User: The target is a GLPGLI family protein from Pedobacter.

Target sequence: MKNISKYILRCLILSGILFSTIYNANAQQVEYFKSIFPEENGKLKSIGDRKIEYNRSIFPEENGKVKAIGNVKIEYYRSIFPEENGKVKSFDNIPIEYYRSIFEEENGKIKSIGGAQIEYNRSIFPEENGKIKSITGKTGSDLFPSAIEIYYFILQANEK

Starting minibinder: SEEKQEKMGEIHADYMEKAMPLMMEILEVEENAESEEDEEAEKEVIQLTLEILKLQIQAAEKMMKVQGINPDLLPVFIIYALKKMGLLNQ

All structures and outcomes here are computed predictions of the interface, not measurements. What does L to V at binder position 87 do?

Advisor: It gives a better predicted binder, which becomes the parent. L87, in the binder's third helix, only grazes the target's R10, S146 and E149, whereas V87 rests against S146 and I150. The shorter side chain may fit more easily, though contacts also shift elsewhere.

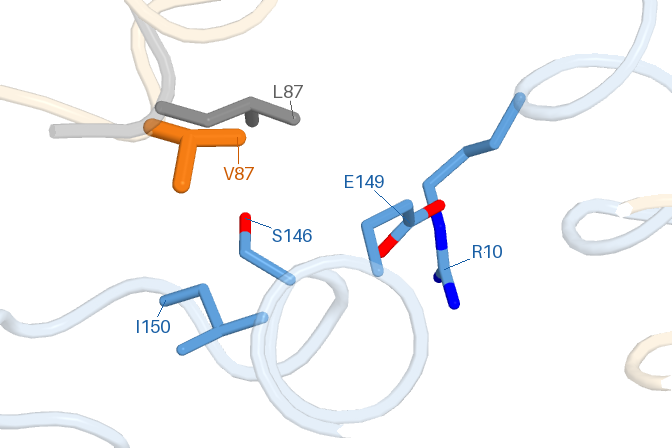
L to V at position 87 near target R10, S146, E149 and I150, with the old side chain gray, the new one orange and target residues blue. These views use one predicted model apiece and draw its polar contacts as dashes; some don't hold up in repeat predictions, and the text doesn't count them.

User: What about L to K at position 53 with V to I at 76?

Advisor: This mutant scores level with the parent, which stays. K53, in the second helix, keeps leucine's contacts with the target's I148 and Y152 and adds a salt bridge to E149. I76 remains among hydrophobic target residues, trading I47 for L44 and V66.

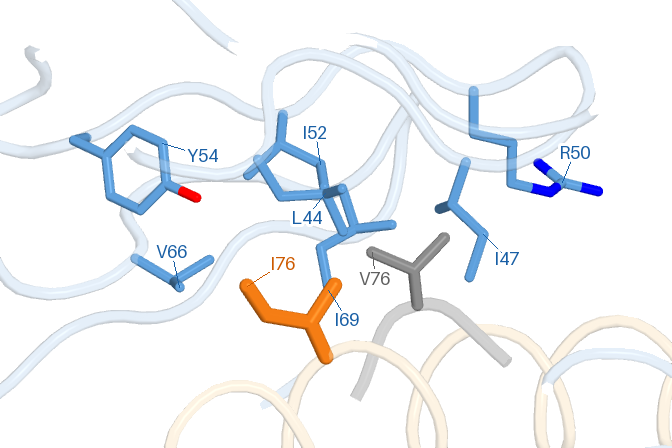
V to I at position 76, with target L44, I47, I52, V66 and I69.

User: And I to W at position 26?

Advisor: The mutant is a poorer predicted binder and is dropped. W26, in the first helix, keeps the target's I8 and reaches S5, but the binder's M23 and L27 lose I8. The bulky ring may displace its neighbors.

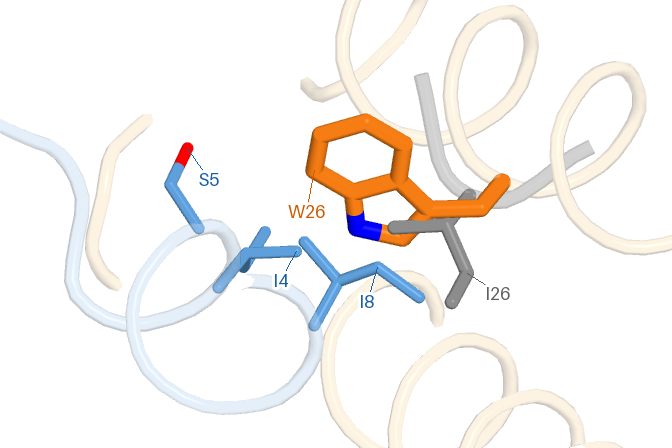
I to W at position 26, with target I4, S5 and I8.

User: Next door, L to F at position 27?

Advisor: The score hardly moves, so the parent stands. L27 lies against the target's I8 while F27 only brushes it, suggesting that this contact matters little.

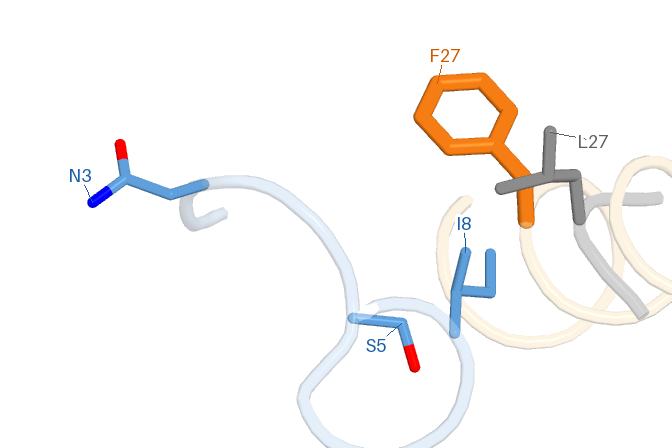
L to F at position 27, with target N3, S5 and I8.

User: How about M to F at position 8, V to F at 45 and V to T at 76?

Advisor: Together they score about the same as the parent and are not kept. F8 adds the target's I22 to Y23, F45 adds I4 and I148 to Y7, and T76 trades I47 for L44. The binder's E30 loses its hydrogen bond to target S5, so gains and losses may cancel.

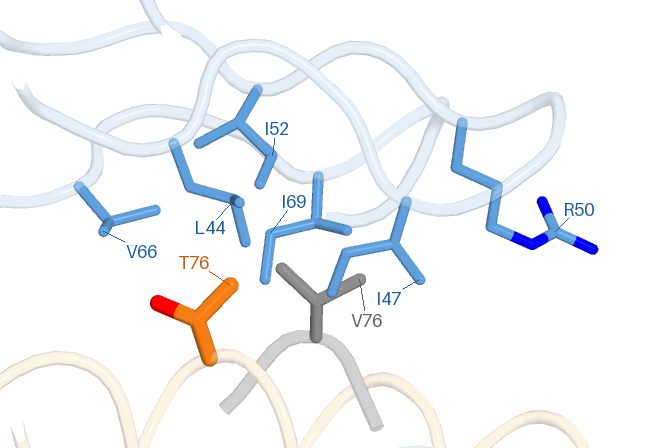
V to T at position 76, with target L44, I47, I52 and I69.

User: L to E at position 27 with I to K at 79?

Advisor: This pair scores far below the parent and is discarded, although E27 forms a salt bridge with the target's K2. I79 sits among the target's hydrophobic I69, V72, F91 and F153; K79 loses V72 and F153 and gains I74. Burying a charge there is the likely cost, but neither substitution is tested alone.

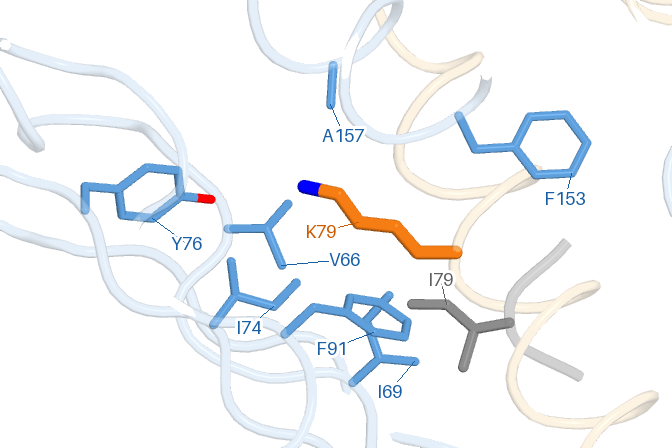
I to K at position 79, with target I69, I74, F91 and F153.

User: What of Q to F at position 47 with A to Y at 81?

Advisor: The result is a poorer predicted binder, so the parent remains. F47 touches the target's K131, as glutamine does. A81 meets only I17, while Y81 also reaches I13 and L14 and hydrogen bonds to E149. The binder's M85 loses target R10 and L14, which may reflect crowding by the tyrosine.

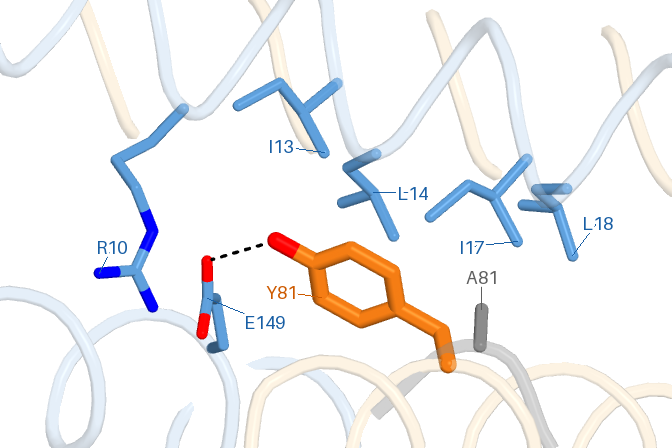
A to Y at position 81, with target I13, L14, I17 and E149.

User: And A to Y at position 60?

Advisor: It scores far below the parent and is set aside. A60 sits against the target's L18; Y60 adds F19, I22 and hydrogen bonds to S15. These gains don't explain the drop, though a large ring may strain the fit against this target helix.

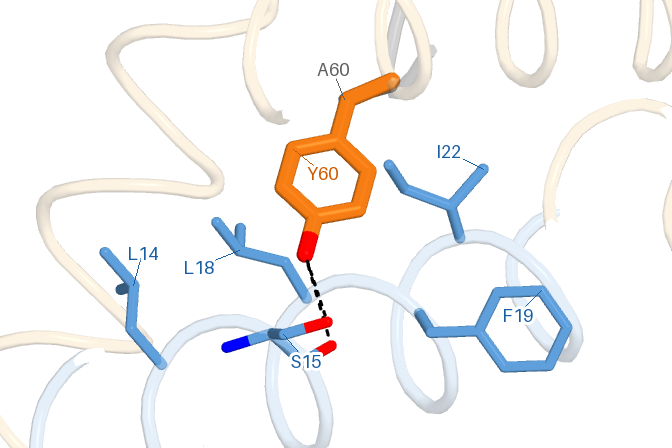
A to Y at position 60, with target S15, L18, F19 and I22.

User: What does I to T at position 57 do?

Advisor: This mutant scores above the parent and replaces it. Like isoleucine, T57 touches the target's Y152, but it also hydrogen bonds to it. Either the hydroxyl or the smaller size could be helping.

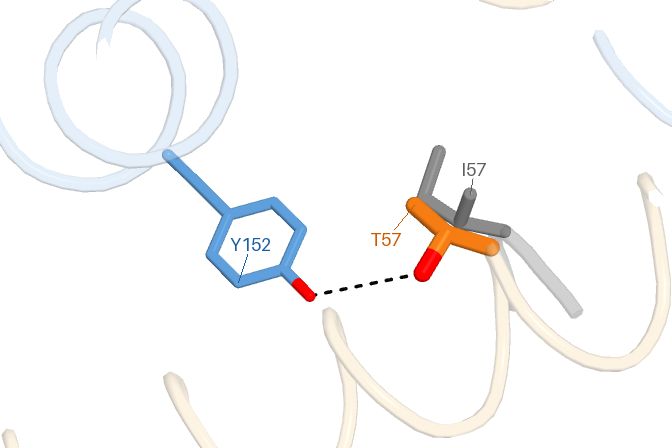
I to T at position 57, with target Y152.

User: Now L to Y at position 53, Q to L at 56 and M to Y at 85?

Advisor: They make a better predicted binder, and all carry forward. L53 touches only the target's Y152 in the parent, whereas Y53 also spans C11, L14 and I148 and hydrogen bonds to E149. L56 gives up glutamine's hydrogen bond to the C11 backbone but adds L18, F19 and Y152. Y85 keeps R10 and I13 and loses L14. Fuller hydrophobic contact between target helices plausibly helps, though no single substitution can be credited.

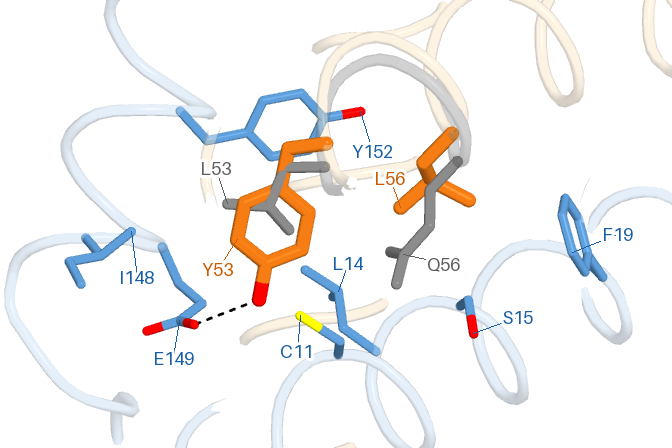
L to Y at position 53 and Q to L at 56, with target C11, L14, F19, E149 and Y152.

User: Back at position 57, T to A?

Advisor: The score is essentially unchanged, and T57 stays. Alanine touches the target's Y152 but loses the hydrogen bond and the contact with Q156. This suggests that threonine's earlier advantage owes more to size than to its hydroxyl.

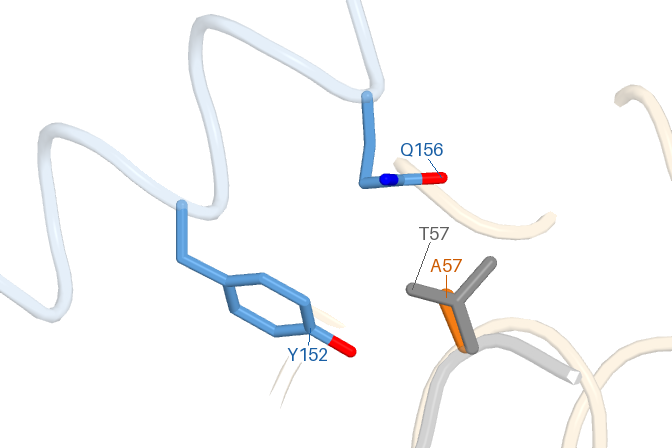
T to A at position 57, with target Y152 and Q156.

User: Y to F at position 53, A to G at 60 and I to D at 78?

Advisor: This is a much poorer predicted binder and is not kept. F53 retains the ring's contacts but loses the hydrogen bond to the target's E149. G60 loses L18 and may loosen the binder's helix. D78 keeps F153 but loses L18, Y152 and Q156, putting a charge in a largely hydrophobic spot. Any of these could contribute.

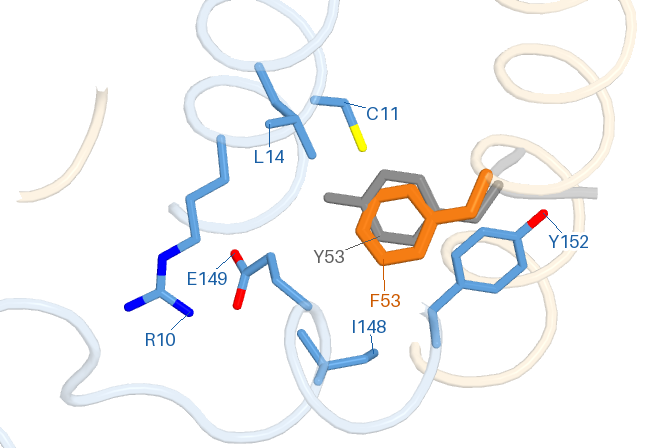
Y to F at position 53, with target C11, L14, I148, E149 and Y152.

User: What about E to M at position 42 with F to L at 77?

Advisor: The mutant scores on a par with the parent, which is retained. M42 loses glutamate's hydrogen bond to the target's Y7, and L77 keeps I22 but gives up T21, L44 and I47. Those contacts may be dispensable, or offset by new ones such as binder H12's hydrogen bond to target Y23.

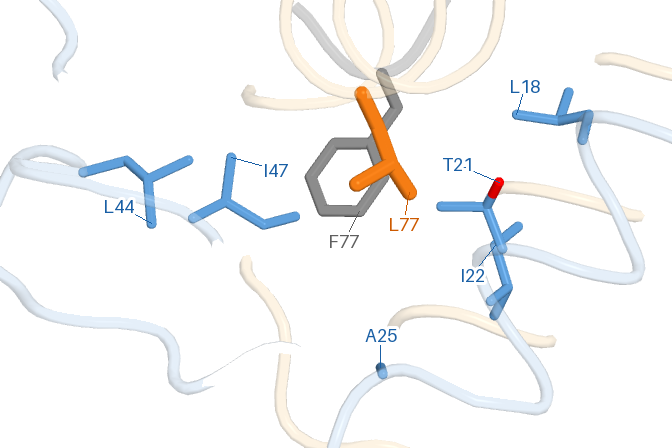
F to L at position 77, with target T21, I22, L44 and I47.

User: V to K at position 45 with K to Y at 83?

Advisor: The pair scores above the parent and takes its place. K45 lies against the target's Y7, as valine does. Y83 trades lysine's contact with V72 for one with R50, including a hydrogen bond. Removing a positive charge near that arginine may help, though the substitutions are not separated.

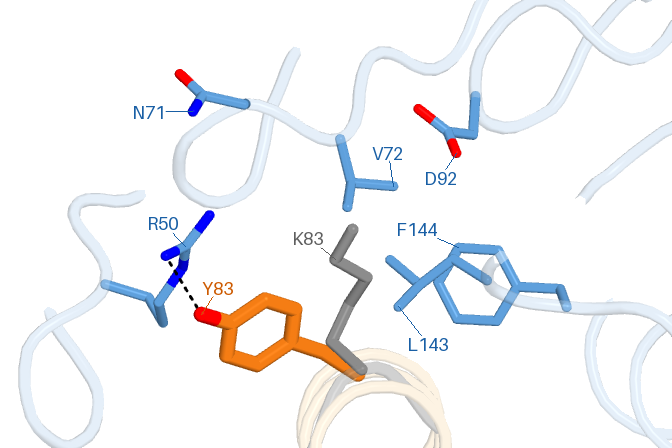
K to Y at position 83, with target R50 and V72.

User: And Y to E at position 80?

Advisor: It makes no real difference to the score, so Y80 stays. Tyrosine touches the target's T21, I47 and R50; glutamate keeps I47 and forms a salt bridge with R50, perhaps compensating for the lost ring.

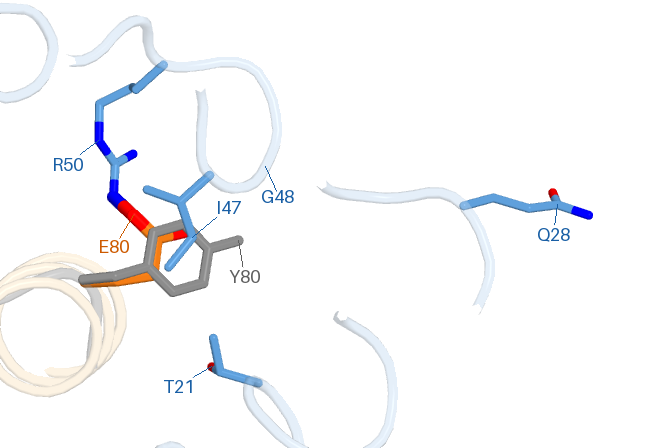
Y to E at position 80, with target T21, I47 and R50.

User: Which design is best overall, and what does this target want?

Advisor: The best carries K45, Y53, L56, T57, Y83, Y85 and V87, and is a far better predicted binder than the start.

Final sequence: SEEKQEKMGEIHADYMEKAMPLMMEILEVEENAESEEDEEAEKEKIQLTLEIYKLLTQAAEKMMKVQGINPDLLPVFIIYALYKYGVLNQ

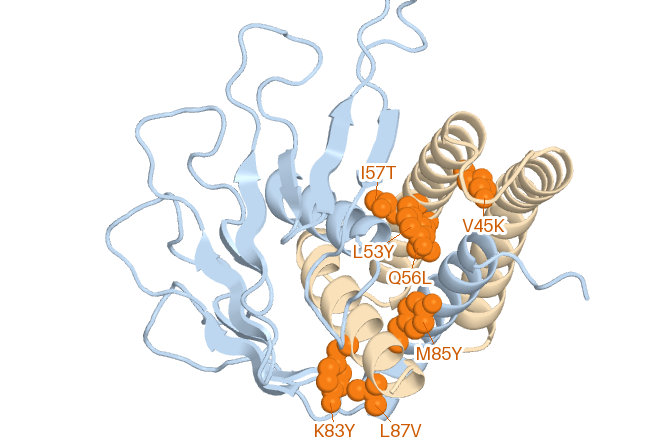
The final complex, with the target pale blue, the binder pale orange and side chains that differ from the start as orange spheres.

The predictions favor a hydrophobic core carried by the binder's second and third helices. Y53 and L56 span the target's L14 and Y152, with Y53 also hydrogen bonding to E149, while I78 and I79 cover F153. Small residues suit binder positions 57, 60 and probably 81, and valine is preferred to leucine at 87. Tyrosine at 83 appears to suit the target's R50, while 76 and 80 seem tolerant.

The predictions disfavor tryptophan at 26 and tyrosine at 60. Less certainly, because other substitutions accompany them, they disfavor tyrosine at 81, glycine at 60 and charges at 78 or 79. Extra contacts or salt bridges alone do not ensure better predicted binding.